# Edits to a nanobody against a Sphingomonas TonB C-terminal domain-containing protein

The target is a TonB C-terminal domain-containing protein from unclassified Sphingomonas.

Target sequence: MICSMIAPALLAAACAELPPQPVTAGVRLHHWTRTGPLRLRADKVVEDSRCPMNARCIHAGRAIVRVTIRDGRKPRSLDLTLGEPARVGGWTVTLVAVSPEKMAGQQRPPAPYRFAFQVSR

Starting nanobody, numbered sequentially along the chain: QVQLVESGGGLVQAGGSLRLSCAASGRLPLLNVMGWFRQAPGKEREFVAVVHAIGDSTDYAHSVKGRFTISRDNAKNTVYLQMNSLKPEDTAVYYCAVRQLYYGSGREPYWGQGTQVTVSS

The two are predicted to dock like this:
Amino acid sequence: MICSMIAPALLAAACAELPPQPVTAGVRLHHWTRTGPLRLRADKVVEDSRCPMNARCIHAGRAIVRVTIRDGRKPRSLDLTLGEPARVGGWTVTLVAVSPEKMAGQQRPPAPYRFAFQVSR
Amino acid sequence: QVQLVESGGGLVQAGGSLRLSCAASGRLPLLNVMGWFRQAPGKEREFVAVVHAIGDSTDYAHSVKGRFTISRDNAKNTVYLQMNSLKPEDTAVYYCAVRQLYYGSGREPYWGQGTQVTVSS
Repeated sequence: MICSMIAPALLAAACAELPPQPVTAGVRLHHWTRTGPLRLRADKVVEDSRCPMNARCIHAGRAIVRVTIRDGRKPRSLDLTLGEPARVGGWTVTLVAVSPEKMAGQQRPPAPYRFAFQVSR
Repeated sequence: QVQLVESGGGLVQAGGSLRLSCAASGRLPLLNVMGWFRQAPGKEREFVAVVHAIGDSTDYAHSVKGRFTISRDNAKNTVYLQMNSLKPEDTAVYYCAVRQLYYGSGREPYWGQGTQVTVSS
């Protein structure tokens, strides 16, 4: 994006790309990880009622993961629902992926859970 | 609402490679999962691979792990399947799928019409 003067009140900022929001993927249960300014630990899968990717369901279902979050203060425990942003202090934390995906008729060995978290203001 | 168009199928000798593409028309919600399924004549449609829009978390069927690589280009709403070391048993119609992870939705995926892959011995 070459700096067009289309928005002079937005001066030099029109030339800058916004920084990407921090994302950490492949996070395991019971392991601490850092996502942006926060440290997170996935403690438990509270619910995994997701509709299989290759099926039609009466309900979409959901995935709920209990996490512990530290931002340099007391740890906080909360439940994150896949796709639903949650406020923690001055930050928004979103569970953005839970693998493996559910599959109807899937014929493969069970795989351990992996999570991805995104932090934004 | 979303239409998926697969391409890149064809006839290839065993041991060869193909790259499938699937372009989604329209704008997908930020949280989605795209993937590939395949169906050989007389068999049920089976899972091949998926990739999440954020964090690029991937998962593969055991039978293709190490030979196939799924990737995506979010700017083009396109998912790719690089298929290496192809075997006659990989012969199938390959279908693209996307499931949207939007609050209050996700009951069923969108499907492409499929692209034929034939692996000759």

All structures and binding effects described here are computed, not measured.

## 1. G55M/R107V

Variant G55M/R107V has a predicted affinity similar to that of the starting design, which remains the reference. In CDR2, G55 only grazes target V23 and A25, whereas M55 lies against target A97, V98, S99, R114 and F115 in a shifted pose. In CDR3, V107 removes a positive charge near target R56 but loses hydrogen bonds to the target backbone at C57 and I58. These effects may cancel.

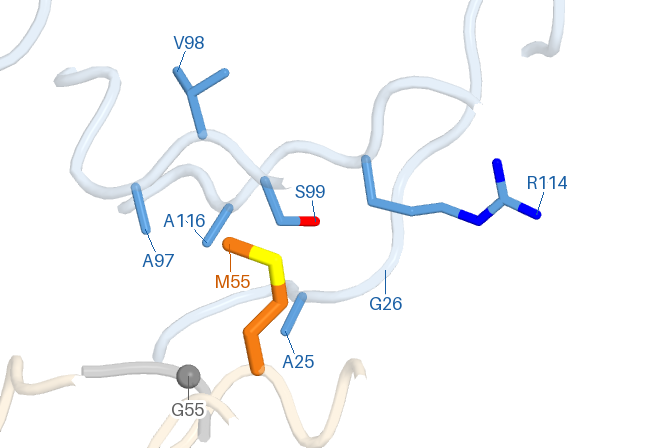
G55M near target A97, S99 and R114, with the old side chain gray, the new one orange and target residues blue. Throughout, dashed lines are the polar contacts of just the one model drawn; a bond that most other predictions lack is treated as absent in the text.

## 2. D59G/P109W

The D59G/P109W variant loses predicted affinity and is discarded. G59 gives up the CDR2 salt bridge to target R108. In CDR3, W109 replaces a marginal proline contact, meeting target M53 and M103 and hydrogen bonding to the M53 backbone. The binder adopts a different pose, which could reflect either the missing charge or the bulky indole.

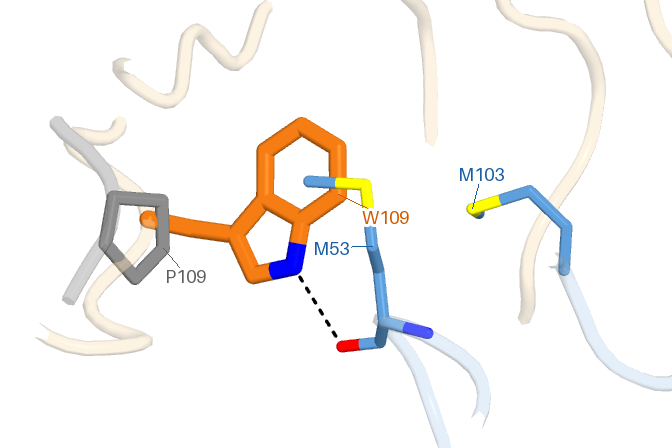
P109W with target M53 and M103, the old binder superimposed on the new pose.

## 3. H52N/Y103R

Introduced into the reference, H52N/Y103R produces a predicted gain in binding, and both edits are carried forward. In CDR2, H52 contacts target A97 and hydrogen bonds to target E101, while the smaller N52 scarcely reaches either. In CDR3, Y103 has no stable partner and R103 only brushes target P85. Binder D56 gains contact with target A25, but the contacts do not readily explain the improvement.

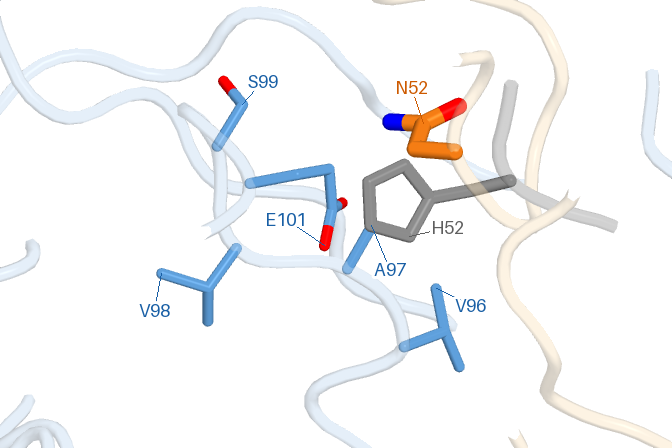
H52N beside target A97, S99 and E101.

## 4. N52G/R99K/G104R

Following N52G/R99K/G104R, the modelled complex shows severely impaired binding, so the reference stands. No reliable pose is obtained. In the reference, N52 and G104 make only slight contact, whereas R99 in CDR3 hydrogen bonds to the target backbone at P52, M53 and A55. Lysine keeps the charge but may not reproduce this guanidinium network, although the other edits could also contribute.

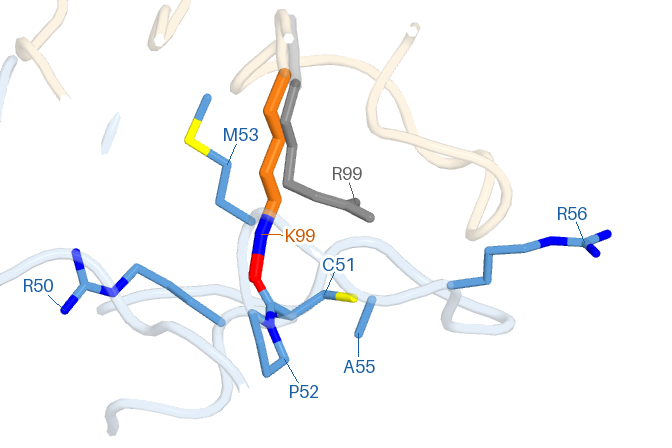
R99K with target C51, P52, M53 and A55.

## 5. D56G/D59S/R107N

Predicted affinity for variant D56G/D59S/R107N is far lower than for the reference, which is retained. In CDR2, G56 loses contact with target A25, and S59 loses the salt bridge to target R108. N107 rests against target A60 instead of bonding to the backbone of target C57, and the pose shifts. Together with variant 2, this suggests that the D59 carboxylate is useful.

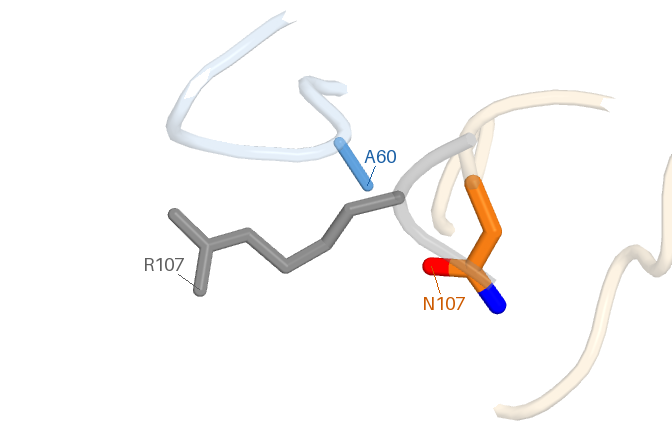
R107N near target A60, the old binder overlaid on the new pose.

## 6. L31I/S57I

The L31I/S57I variant gains predicted affinity and becomes the reference. In CDR1, I31 keeps leucine's contact with target V96 and adds target G83. In CDR2, where S57 hardly reaches target S99, I57 fits against target S99 and R114. Binder I54 also picks up target A116. Better nonpolar coverage of the target's strands is a plausible cause, though neither edit is tested alone.

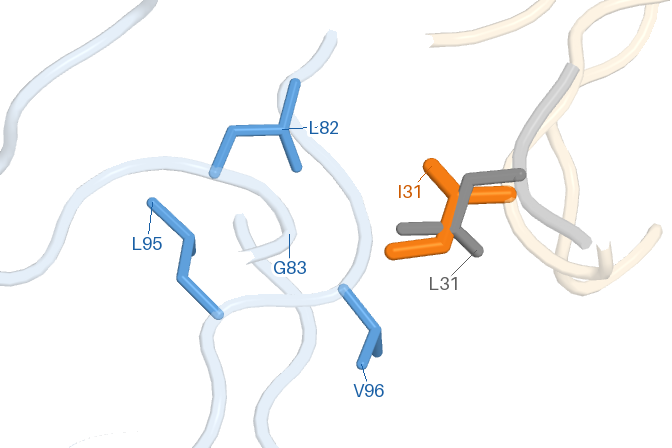
L31I beside target G83 and V96.

## 7. A53S/P109T

Adding A53S/P109T to the reference produces a loss in predicted binding, and the pair is not kept. S53 in CDR2 gives up a faint contact with target V96, while T109 forms a hydrogen bond to the backbone of target M53 that proline lacks. The pose shifts, separating binder R107 from target C57 and loosening binder E108 against target R56, which may outweigh the new bond.

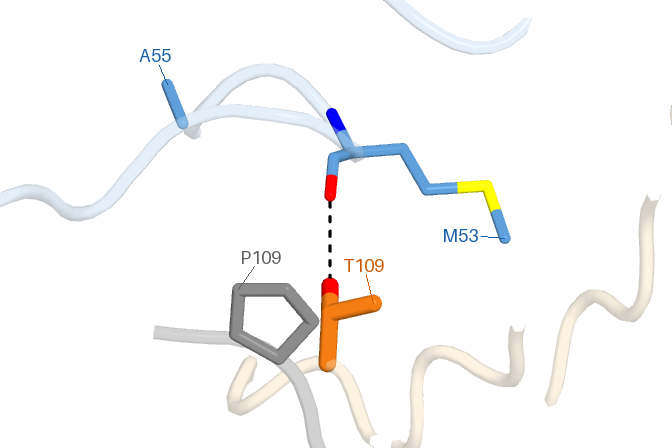
P109T beside target M53 and A55.

## 8. I57S/R103Y

After I57S/R103Y, the complex shows greatly impaired predicted binding, leaving the reference in place. Both edits restore starting residues. S57 retains only a trace of isoleucine's contact with target S99 and none with target R114, and binder I54 leaves target A116. Y103 lies along target G83, E84 and P85, where arginine has no stable contact, but this apparently cannot offset the lost CDR2 packing.

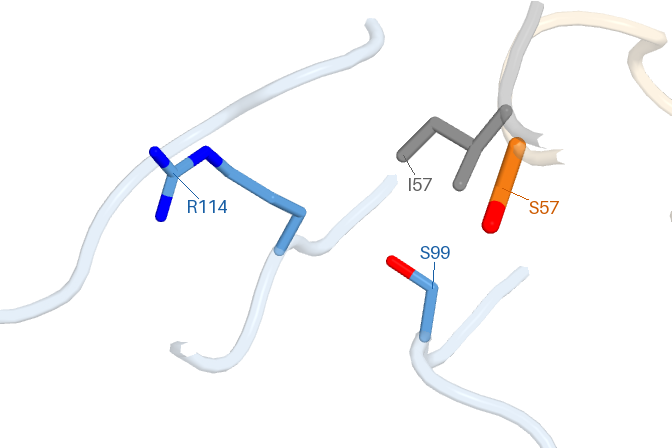
I57S with target S99 and R114.

## 9. G35D/I54K

Variant G35D/I54K has much lower predicted affinity than the reference and is dropped. G35 in CDR1 sits at the fringe of target M53, and I54 in CDR2 touches target A116. Neither replacement holds a stable contact, and the binder docks differently. Both edits bring charge toward nonpolar side chains, where shedding water is probably costly.

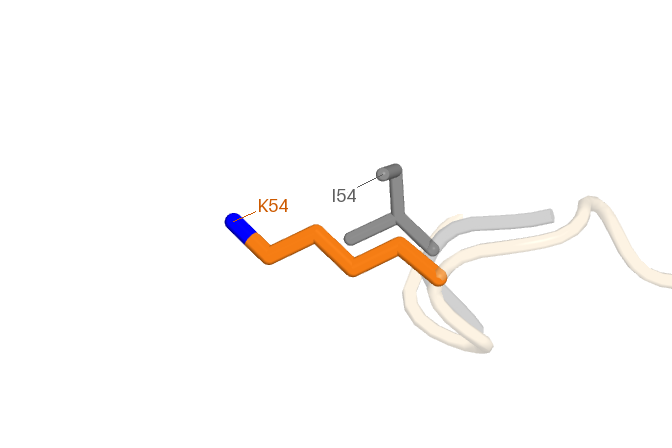
I54K, the old binder superimposed on the new pose, with no target residue near enough to draw.

## 10. A53S/D56G/L101I

The A53S/D56G/L101I variant is predicted to gain affinity and is the new reference. S53 and G56 give up marginal contacts, and I101 in CDR3 rests on target L82 as leucine does. The pose shifts, bringing binder N52 onto target A97 and moving binder I54 from target A116 to V23 and V96. This reseating may explain the gain. A53S and D56G also occur in earlier losing variants, so their value may depend on context.

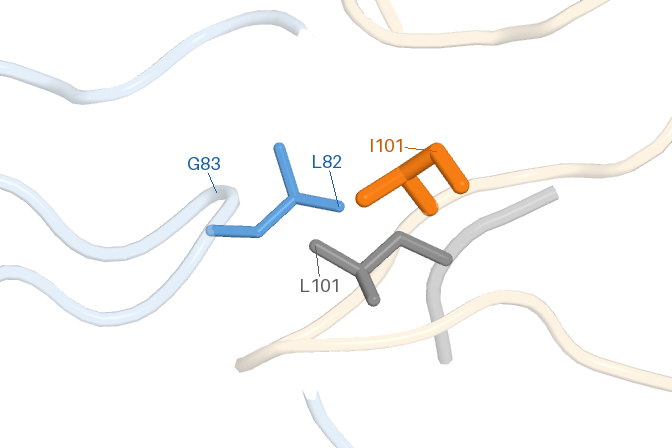
L101I beside target L82 and G83.

## 11. G55S/G104R

Placed in the reference, G55S/G104R produces a large predicted loss in binding and is not retained. S55, like glycine, only skims the target's strands. G104 in CDR3 shares a main-chain hydrogen bond with target L82, whereas R104 finds no lasting partner. In the shifted pose, binder N52 loses its bond to target S99 and binder I57 leaves target R114. Glycine at 104 may permit a loop shape that arginine disfavors, consistent with variant 4.

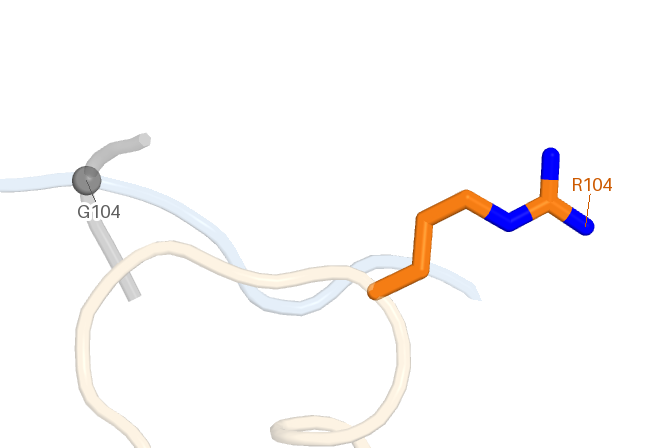
G104R, the old binder overlaid on the new pose, with no target residue in drawing range.

## 12. N52H/I101L/R103Y

Following N52H/I101L/R103Y, predicted binding is essentially unchanged, and the reference stays. H52 keeps target A97 and trades the hydrogen bond with target S99 for contact with target E101. L101 still covers target L82, and Y103 loses arginine's slight contacts. Both edits of variant 3 are thus reversed without evident cost, suggesting that neither is essential in this background.

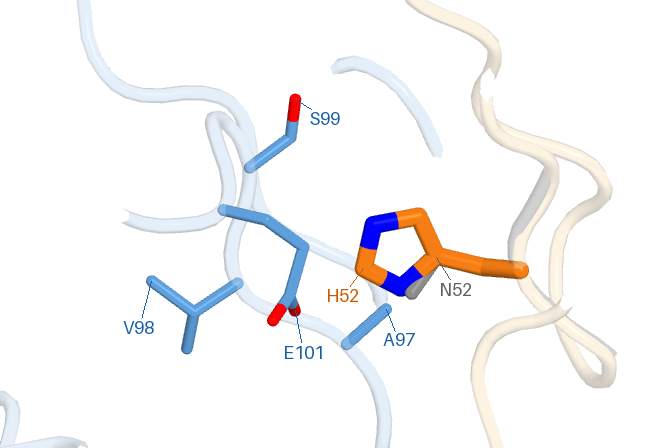
N52H with target A97, S99 and E101.

## 13. V33A/G55D/R103Y

Computed affinity for variant V33A/G55D/R103Y falls far below that of the reference, which is kept. A33 in CDR1 still touches target M53 and E101, while D55 hydrogen bonds to target S99 and Y103 meets target E84, both replacing faint contacts. However, the pose shifts, and binder N52 loses target A97 and S99 as binder I54 loses target V23. The smaller alanine or the new charge may unseat CDR2.

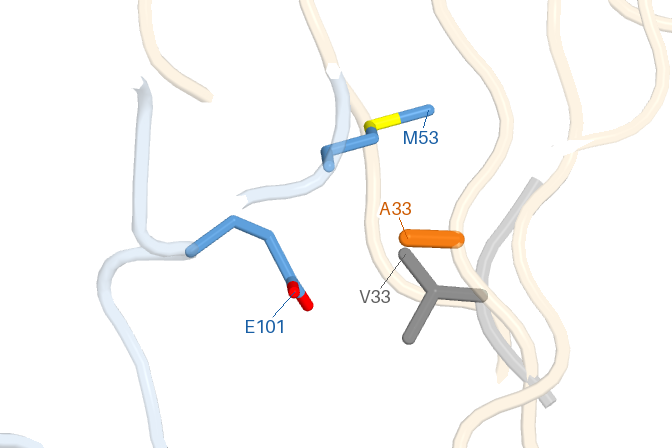
V33A beside target M53 and E101.

## 14. V33D/S105D/P109I

The V33D/S105D/P109I variant suffers a steep loss of predicted affinity and is set aside. Its pose is too uncertain to assign contacts. In the reference, V33 adjoins target M53 and E101, P109 rests on target M53, and S105 in CDR3 grazes target A60, G61 and L82. Repulsion between D33 and target E101 is one plausible cause.

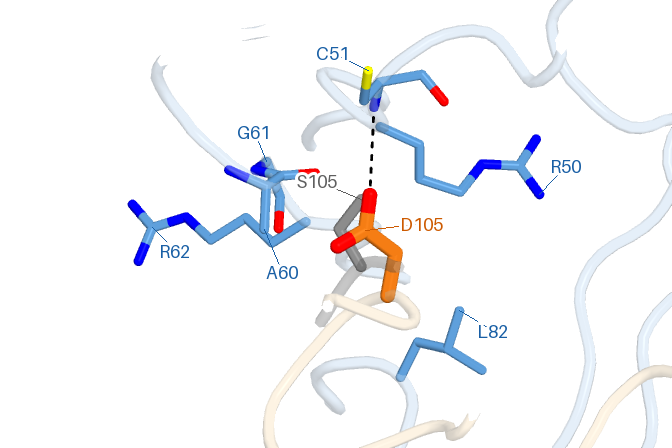
S105D with target R50, A60, G61 and L82.

## 15. I54Y/I57V/R99E

Introducing I54Y/I57V/R99E produces a large loss in predicted binding, and the reference is unchanged. Y54 preserves contact with target V23 and V96, but the shorter V57 relinquishes target A25, R114 and F115 as the pose shifts. E99 still touches target M53 but lacks arginine's bonds to the target backbone at C51 and P52 and its salt bridge to target E101. Charge reversal and reduced packing probably both contribute.

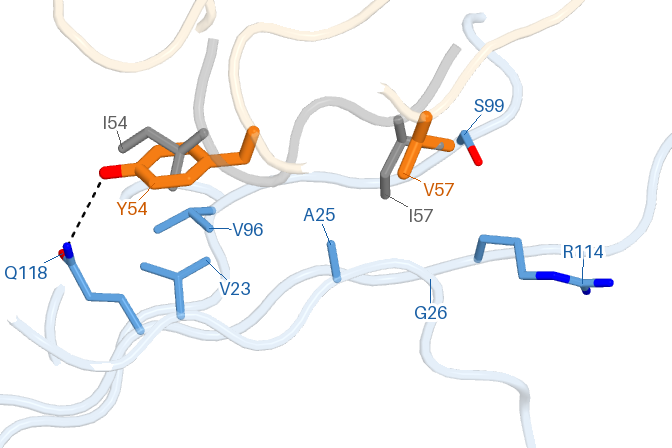
I57V and I54Y with target V23, A25, V96, S99 and R114.

## 16. N52D/S105F

With N52D/S105F, the modelled complex binds about as well as the reference, so neither edit is adopted. D52 stays against target A97 but loses the hydrogen bond to target S99, which binder D59 takes up. F105 makes firmer contact with target A60 than serine does, while binder G104 loses its main-chain bond to target L82. The exchanges appear to balance.

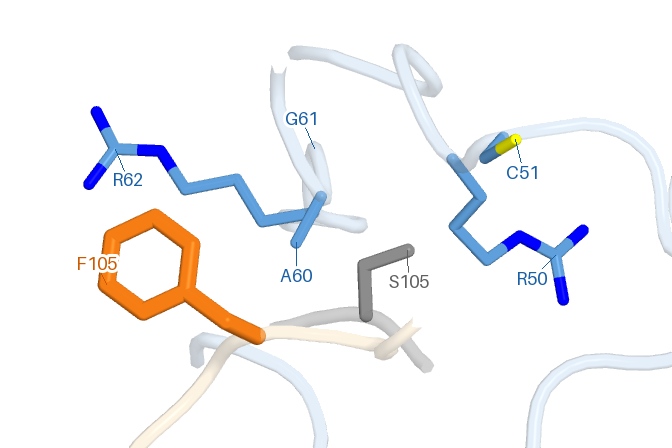
S105F near target A60 and G61.

## 17. R103P/G106V/P109T

Variant R103P/G106V/P109T has higher predicted affinity than the reference and replaces it. P103 settles against target G83 and E84, which arginine only brushes. V106 contacts target R50 and G61 and forms a main-chain hydrogen bond with the latter, whereas glycine merely grazes target A60. T109 keeps proline's contact with target M53 and adds a bond to its backbone. A closer CDR3 fit seemingly outweighs the lost salt bridge between binder E108 and target R56, although no single edit can be credited.

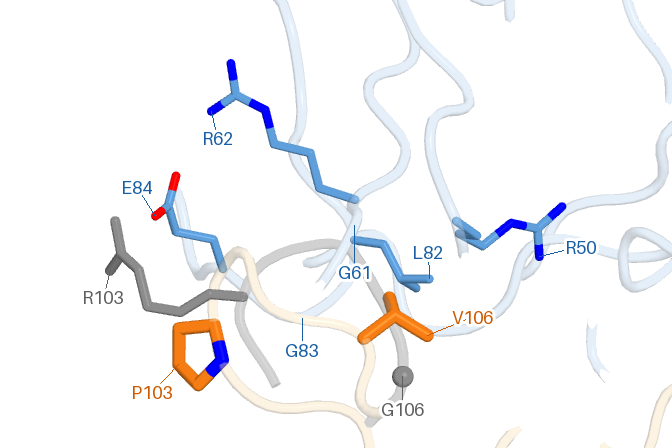
G106V and R103P with target R50, G61, G83 and E84.

## Final design and target preferences

Variant 17 is the best design overall, with predicted binding far better than at the start. It carries L31I/H52N/A53S/D56G/S57I/L101I/Y103P/G106V/P109T.

Final sequence: QVQLVESGGGLVQAGGSLRLSCAASGRLPLINVMGWFRQAPGKEREFVAVVNSIGGITDYAHSVKGRFTISRDNAKNTVYLQMNSLKPEDTAVYYCAVRQIYPGSVRETYWGQGTQVTVSS

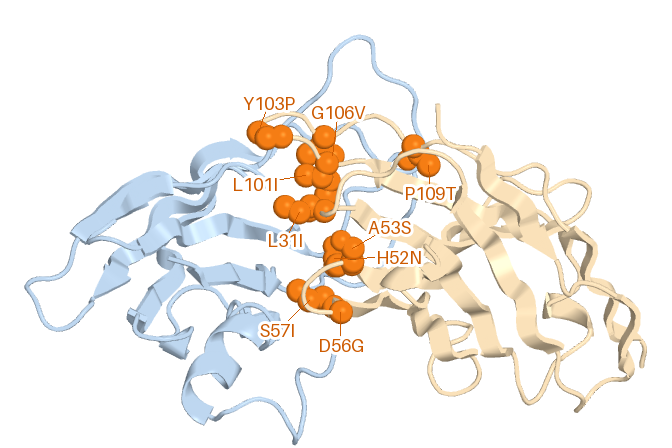
The final complex, with the target pale blue, the binder pale orange and side chains that differ from the start as orange spheres.

Because every variant combines edits, preferences at single positions are inferences. On the target's strands, the predictions favor branched nonpolar side chains: binder I31 on target V96, binder I54 on target V23 and V96, and binder I57 across target A25, S99, R114 and F115. They also favor charges with partners, namely binder D59, finally paired with target R114, and binder R99, which pairs with target E101 and bonds to the backbone of target C51.

On the target's loops, the predictions favor nonpolar cover and backbone hydrogen bonds. Binder V33 contacts target E101, and framework F37 and F47 cover target M103. In CDR3, isoleucine or leucine at 101 suits target L82, while binder P103, V106 and T109 together fit against target G83, G61 and M53, respectively. Binder position 52 appears tolerant of asparagine, histidine or aspartate.

The predictions disfavor variants that replace binder R99, D59 or V33, shorten I57, put arginine at 104, introduce charge at 35 and 54, or place serine or aspartate at 55. A new local contact is not enough to improve predicted binding when the binder shifts and established contacts are lost.